Designing a minibinder for a bacterial ketopantoate reductase N-terminal domain

A tryptophan in a loop is the most distinctive residue of this site on the target, a bacterial ketopantoate reductase N-terminal domain-containing protein. Nearby lie hydrophobic strands and a helix. All structures and binding effects here are computed estimates that only experiments could confirm.

Target sequence: MGARIAIVGTGAVGGYVGAHMAQAGEDVILVDFWPEHVERIRATGLRISHLRDVREFTIAARAMHVTELQGLSRERPIDIAFVSTKSYDTAWATMMIRQYLAPGGFVVSLQNCINEETIAGIVGWGRTLGAIASSITVELCEPGHVRRAGGKHGAGSNAPTASPPIPAPMTA

Starting binder, 70 residues: MDPVEIFIKVLKKIAPDFDGFYIYVRFKNPDDEDERRVVEIDPDTTEDDVEDLVEFFEKNRKRDEERREE

The binder's first helix lies across the target's Phe106, Leu129 and Met21. Its first strand pairs with the target's backbone around Gly130 and Ile132 and reaches that tryptophan, Trp125, while its second helix rests near the target's Gly126. Mutations are always in the binder. Each mutant is built on and compared with the reference, the best design so far.

1. What do p.Phe7Tyr and p.Val10His do to the first helix? The mutant is predicted to bind more weakly. Tyr7 keeps the phenylalanine's contacts with the target's Ile80, Phe82, Phe106, Val108 and Leu129, but brings a hydroxyl to this greasy patch. His10 hydrogen-bonds to the target's Glu26 while losing valine's packing on Ile5 and Met21. Either added polar group could be costly.

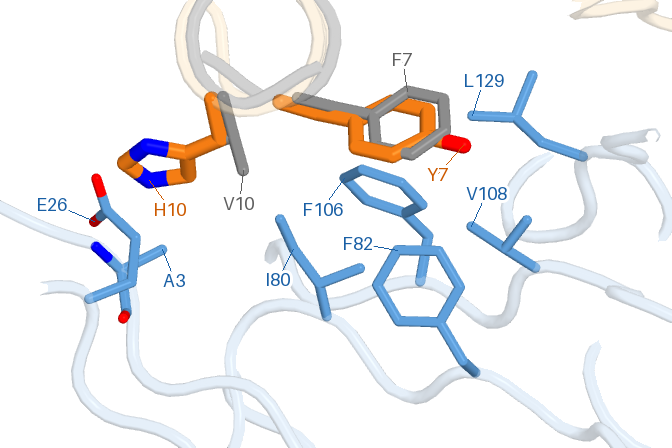
Binder mutations p.Phe7Tyr and p.Val10His near the target's Glu26, Phe82 and Phe106, with old side chains gray, new ones orange and target residues blue. Each close-up shows one of several predicted models, with close polar atoms joined by dashes; some don't hold up in repeat predictions, and the text doesn't count them.

2. How do p.Phe7Met, p.Asp19Gln and p.Phe57Thr fare together? Predicted binding is about the same. Met7 no longer reaches the target's Val108 or Leu129, Gln19 gives up the salt bridge to target Arg148, and Thr57 in the second helix only grazes target Gly126. Binder Phe21 gains target Val17, but the contacts hardly explain why so much loss is tolerated.

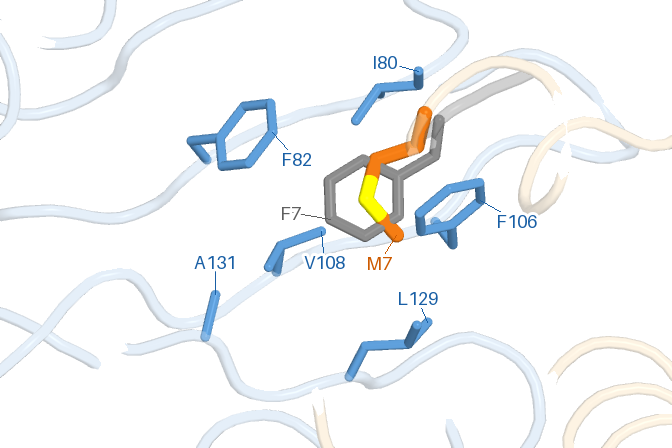
Binder mutation p.Phe7Met beside the target's Ile80, Phe82 and Phe106.

3. What follows from p.Phe7Thr, p.Phe18Val and p.Phe21Tyr? The mutant is predicted to bind about as tightly as the reference. Thr7 retains only the target's Val108 and Leu129, Val18 only Tyr16, and Tyr21 stays on Ala133. Binder Ile6 now meets target Ile80, perhaps compensating in part. In this combination, the rings at binder positions 7 and 18 appear dispensable.

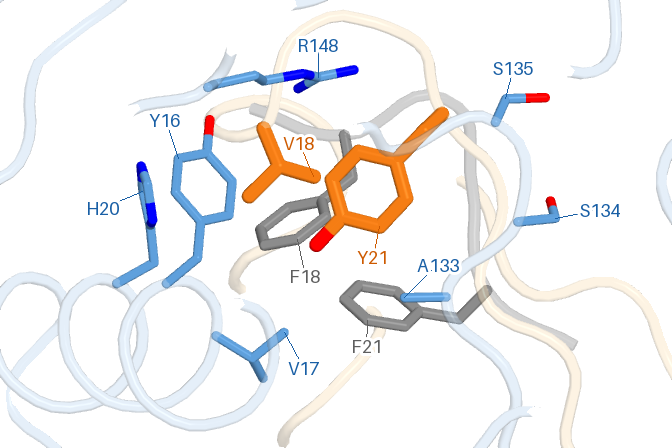
Binder mutations p.Phe18Val and p.Phe21Tyr near the target's Tyr16, His20 and Ala133.

4. What happens with p.Phe18Tyr, p.Phe21Ser and p.Tyr22His? The binder is predicted to bind more weakly. Tyr18 loses the target's His20 and Ala133, while Ser21 leaves Ala133 and hydrogen-bonds to Ser135 and Arg148. The pose shifts, and the backbone bond from binder position 22 moves from target Ile132 to Ser134. The altered strand pairing may be part of the cost.

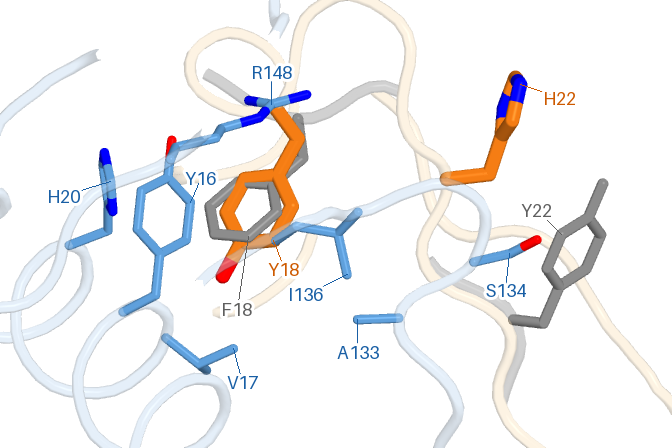
Binder mutations p.Phe18Tyr and p.Tyr22His near the target's Tyr16, Ala133 and Ser134.

5. Where do p.Val4Pro, p.Ile14Tyr and p.Tyr24Phe lead? This mutant is predicted to bind much more weakly. Tyr14 contacts the target's Ala24 instead of His20 and Met21, suggesting that the ring fits poorly where isoleucine sat. Phe24 keeps its backbone bond to target Gly130 but loses Glu116, and Pro4 moves from target Leu129 to Phe106. Their separate effects are unknown.

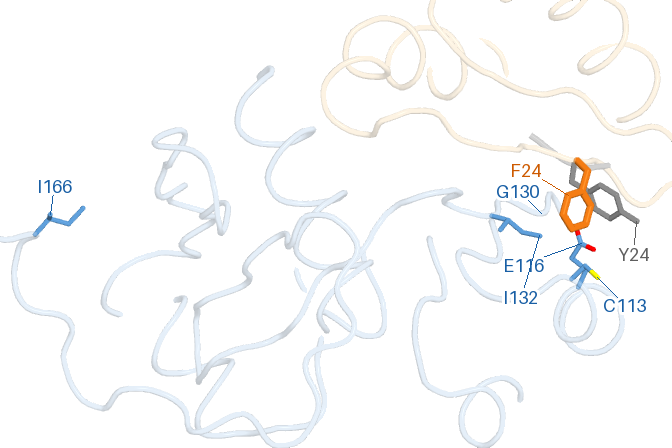
Binder mutation p.Tyr24Phe beside the target's Cys113, Glu116 and Ile132.

6. What is the effect of p.Ile14Met with p.Asp64Lys? The pair is predicted to bind much more weakly. Met14 still touches the target's His20 and Met21, though it is more flexible than branched isoleucine. Lys64 reverses a charge and moves from target Gly124 to Trp125 and Gly126. Binder Asp17 loses its backbone hydrogen bond to target Arg148, but these modest changes do not explain so large a drop.

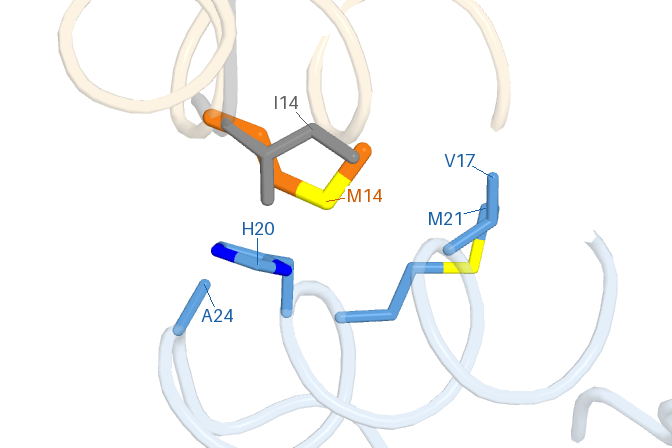
Binder mutation p.Ile14Met beside the target's His20 and Met21.

7. How does the binder respond to p.Asp19Gly, p.Phe21Trp and p.Glu40Ile? It is predicted to bind more tightly. Where Phe21 packed only on the target's Ala133, Trp21 also covers Val17, Ala131 and Ile132, plausibly burying more nonpolar surface. Gly19 exchanges the salt bridge to target Arg148 for a backbone bond with Ala159, and Ile40 gives the second strand a contact with target Pro160. Any of these may contribute, and all three enter the new reference.

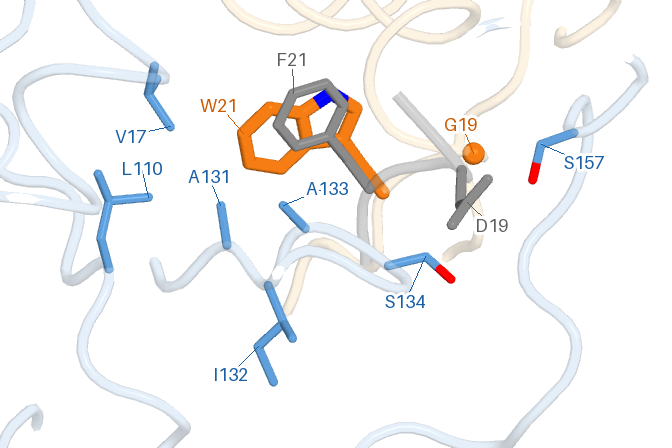
Binder mutations p.Asp19Gly and p.Phe21Trp near the target's Val17, Ala131, Ile132 and Ala133.

8. What comes of p.Phe7Met, p.Phe18Ile and p.Asn60Gln? The design is predicted to bind much more weakly. Met7 loses the target's Phe106, Ile18 loses Val17, Ala133 and Ile136, and Gln60 settles against Trp125 and Gly126. The pose shifts, and binder Trp21 parts from target Val17 and Ala131. Since smaller residues at 7 and 18 were tolerated earlier, the trouble may lie in disturbing the packing around Trp21.

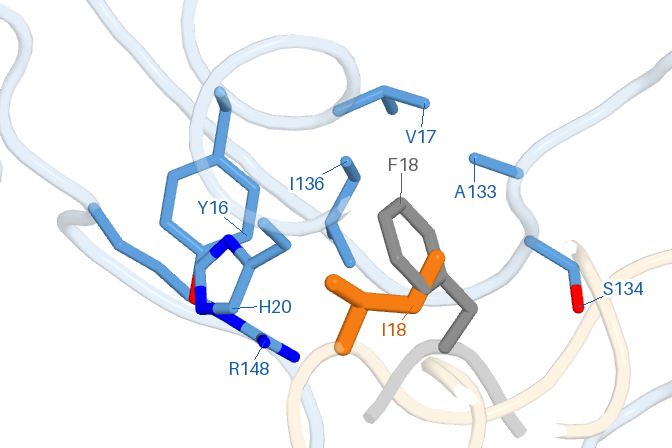
Binder mutation p.Phe18Ile near the target's Tyr16, Val17 and His20.

9. What do p.Phe7Arg, p.Pro16Ile and p.Asp42His bring? The mutant is predicted to bind much more weakly. Arg7 keeps only Phe106 of the target's hydrophobic patch, and in a shifted pose binder Val10 moves onto target Ile80 and Phe82. Neither Ile16 nor His42 holds a steady contact. A charge facing nonpolar side chains is the likeliest cause, though it is not tested alone.

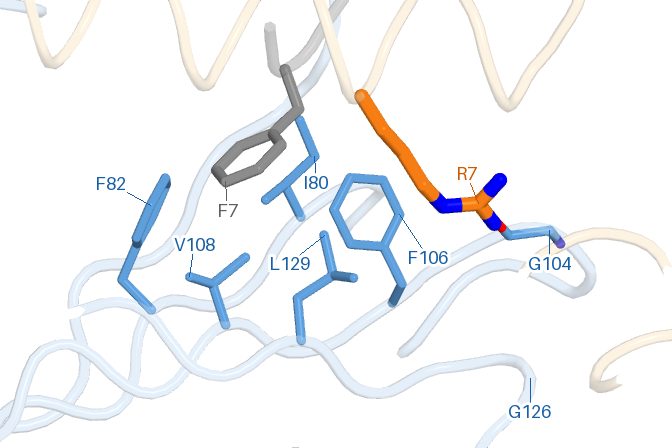
Binder mutation p.Phe7Arg near the target's Ile80, Phe82 and Phe106.

10. How do p.Tyr22Arg, p.Phe27Gln and p.Arg36Lys affect the design? Together they give a binder predicted to bind much more weakly. Arg22 preserves the backbone bond to the target's Ile132 but loses tyrosine's packing along the loop from Pro160 to Pro164. Gln27 only brushes target Trp125, where phenylalanine packed, and Lys36 has no lasting contact. Losing aromatic faces against the target's rings probably matters.

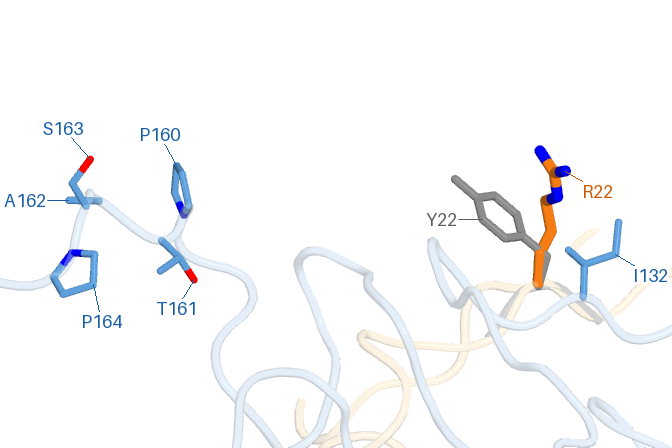
Binder mutation p.Tyr22Arg near the target's Ile132, Pro160 and Pro164.

11. What about p.Phe7Tyr, p.Ile41Met and p.Arg61Ile? This combination is predicted to bind much more weakly. Tyr7 again keeps the phenylalanine's partners, and position 41 stays off the target. Ile61 removes a positive charge near target Arg127, but also the hydrogen bonds to the backbone of Gly104 and Gly126. Those lost bonds, or the hydroxyl on Tyr7, could be responsible.

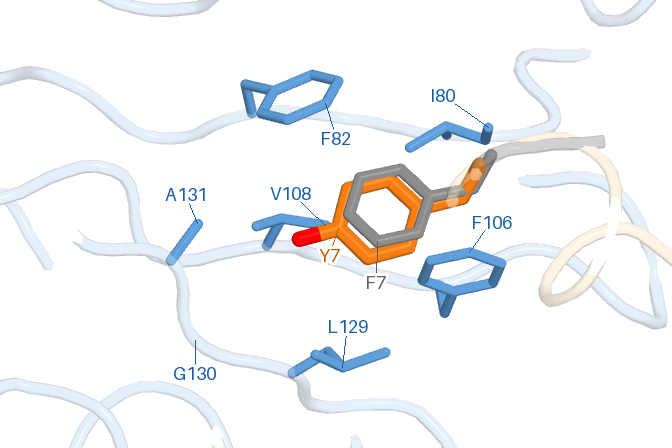
Binder mutation p.Phe7Tyr among the target's Ile80, Phe82, Phe106 and Leu129.

12. What results from p.Pro3Leu and p.Tyr24Trp? The mutant is predicted to bind more tightly. Leu3 extends beyond the target's Phe106 to Asp79 and Gly104. Trp24 keeps the backbone bond to target Gly130, adds packing on Glu116 and Ala131, and hydrogen-bonds to Glu116 instead of the Cys113 backbone. A broad ring with a hydrogen-bond donor seems suited here, although Leu3 may share the credit. Both mutations join the reference.

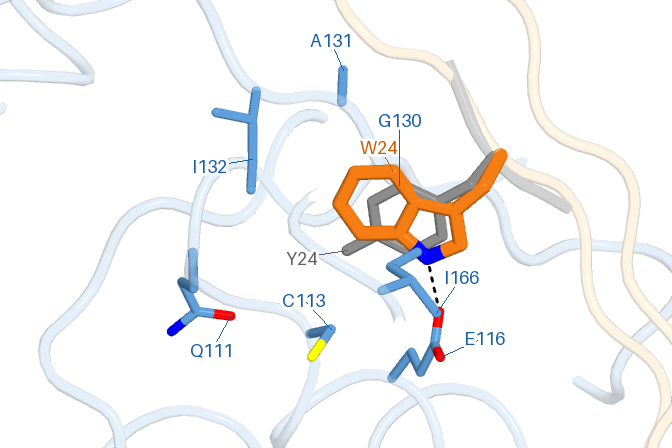
Binder mutation p.Tyr24Trp beside the target's Cys113, Glu116 and Ile132.

13. What changes with p.Ile6Ala and p.Tyr22Arg? The binder is predicted to bind much more weakly. Ile6 had only skimmed the target, whereas replacing Tyr22 removes packing on target Pro164 and Pro165 and the backbone bond to Ile132. The pose shifts, with binder Trp24 taking over that bond. This second loss with Arg22 suggests that tyrosine helps hold the strand in place.

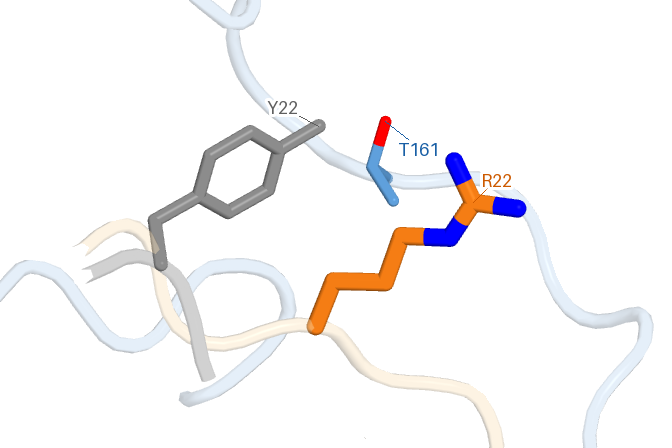
Binder mutation p.Tyr22Arg with the target's Thr161, the old binder laid onto the new pose.

14. How do p.Ile14Phe and p.Arg36Trp turn out? The pair is predicted to bind much more weakly. Phe14 still meets the target's His20 and Met21, but binder Asp17 loses its packing on target His20, and binder Phe18 loses target Ala133. Trp36 makes only a glancing contact with target Glu116. The bulkier residue at 14 may displace its helical neighbours.

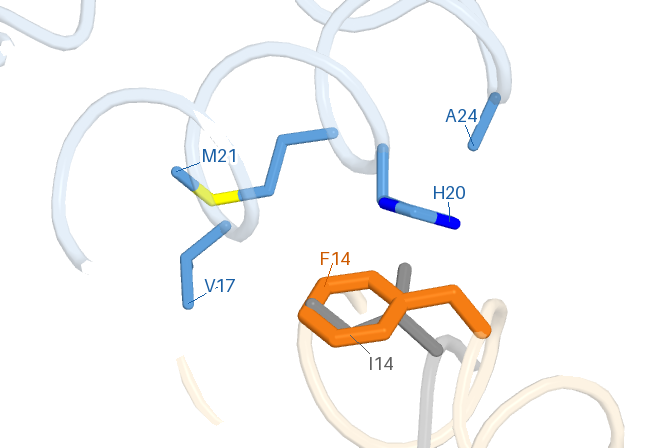
Binder mutation p.Ile14Phe beside the target's His20 and Met21.

15. What do p.Ile23Val, p.Pro30Asp and p.Phe57His do? Predicted binding is essentially unchanged, and the reference stays. Position 23 remains marginal to the interface, and position 30 outside it. His57 has only faint contact with the target's Phe106, Gly126 and Leu129, where phenylalanine packed. Together with the earlier threonine, this suggests that packing at 57 contributes little.

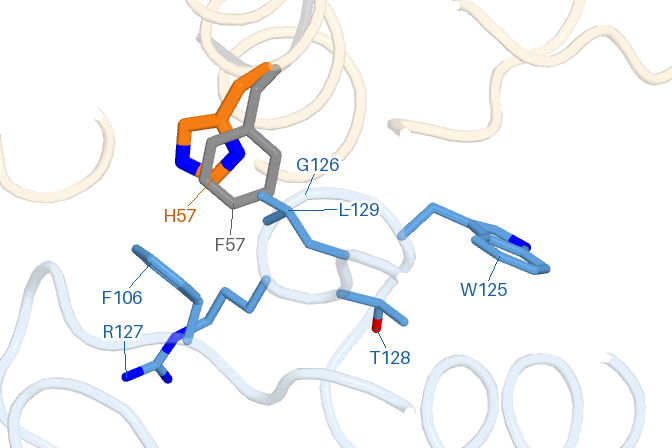
Binder mutation p.Phe57His near the target's Phe106, Gly126 and Leu129.

16. What is the outcome of p.Ile14Ser with p.Trp24Arg? This design is predicted to bind much more weakly. Small, polar Ser14 leaves the target's His20 and scarcely reaches Met21. Arg24 forms a salt bridge with target Glu116 but sheds tryptophan's packing, while binder Arg26 loses its own bridge to Glu116. Swapping one charge pair for another apparently cannot repay the packing lost at both positions.

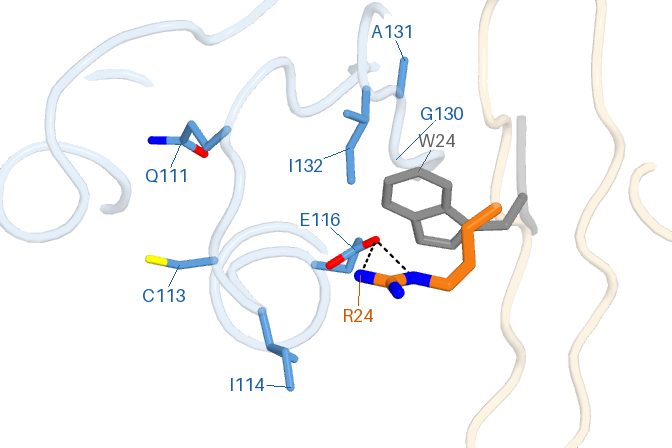
Binder mutation p.Trp24Arg beside the target's Cys113, Glu116 and Ile132.

17. How does p.Phe7Leu fare alongside p.Gly19Glu? The mutant is predicted to bind more weakly. Leu7 falls short of the target's Val108 and Leu129, while Glu19 gains hydrogen bonds to target Ser135 and Ser157. Met7 lost the same contacts in mutant 2 without a net penalty, so the cost may lie partly in giving up glycine's flexibility just before the strand.

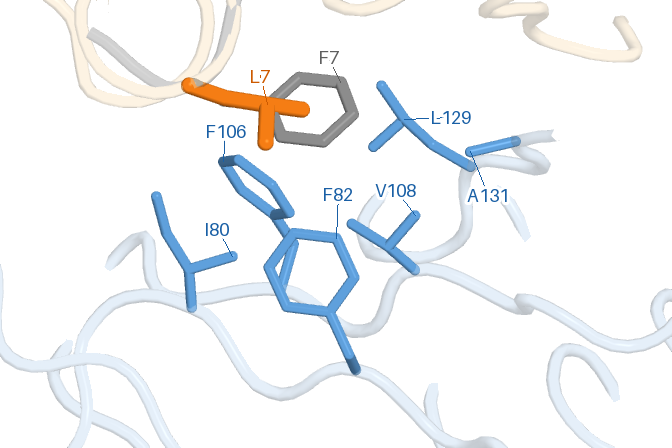
Binder mutation p.Phe7Leu beside the target's Ile80, Phe82 and Phe106.

The best design overall is mutant 12, which carries p.Pro3Leu, p.Asp19Gly, p.Phe21Trp, p.Tyr24Trp and p.Glu40Ile. It is predicted to bind more tightly than the starting binder, with a confidently modelled interface.

Final sequence: MDLVEIFIKVLKKIAPDFGGWYIWVRFKNPDDEDERRVVIIDPDTTEDDVEDLVEFFEKNRKRDEERREE

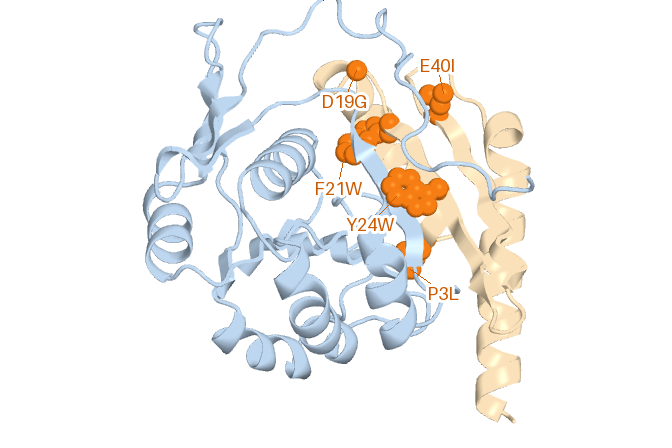
The final complex, with the target pale blue, the binder pale orange and side chains that differ from the start as orange spheres.

What does this target want from a binder? The predictions favor a strand paired with the target's Gly130 to Ser134 and carrying broad aromatic side chains: Trp21 over target Val17 and Ala131, Tyr22 against the proline-rich loop, and Trp24 by target Cys113 and Glu116. Glycine at 19 accompanies this arrangement, and binder Arg26, Phe27 and Lys28 meet target Trp125. On the first helix, they favor Leu3 and Phe7 at the target's Phe106 patch, Phe18 beside Trp21, and Ile14 against target His20 and Met21. Positions 7 and 18 sometimes accept smaller residues and 57 appears permissive, whereas every mutant replacing Ile14 is predicted to bind much more weakly. Because mutations always come in groups, these preferences remain inferences. The predictions argue against tyrosine or arginine at 7, arginine at 22 or 24, and trading nonpolar packing for an extra polar bond.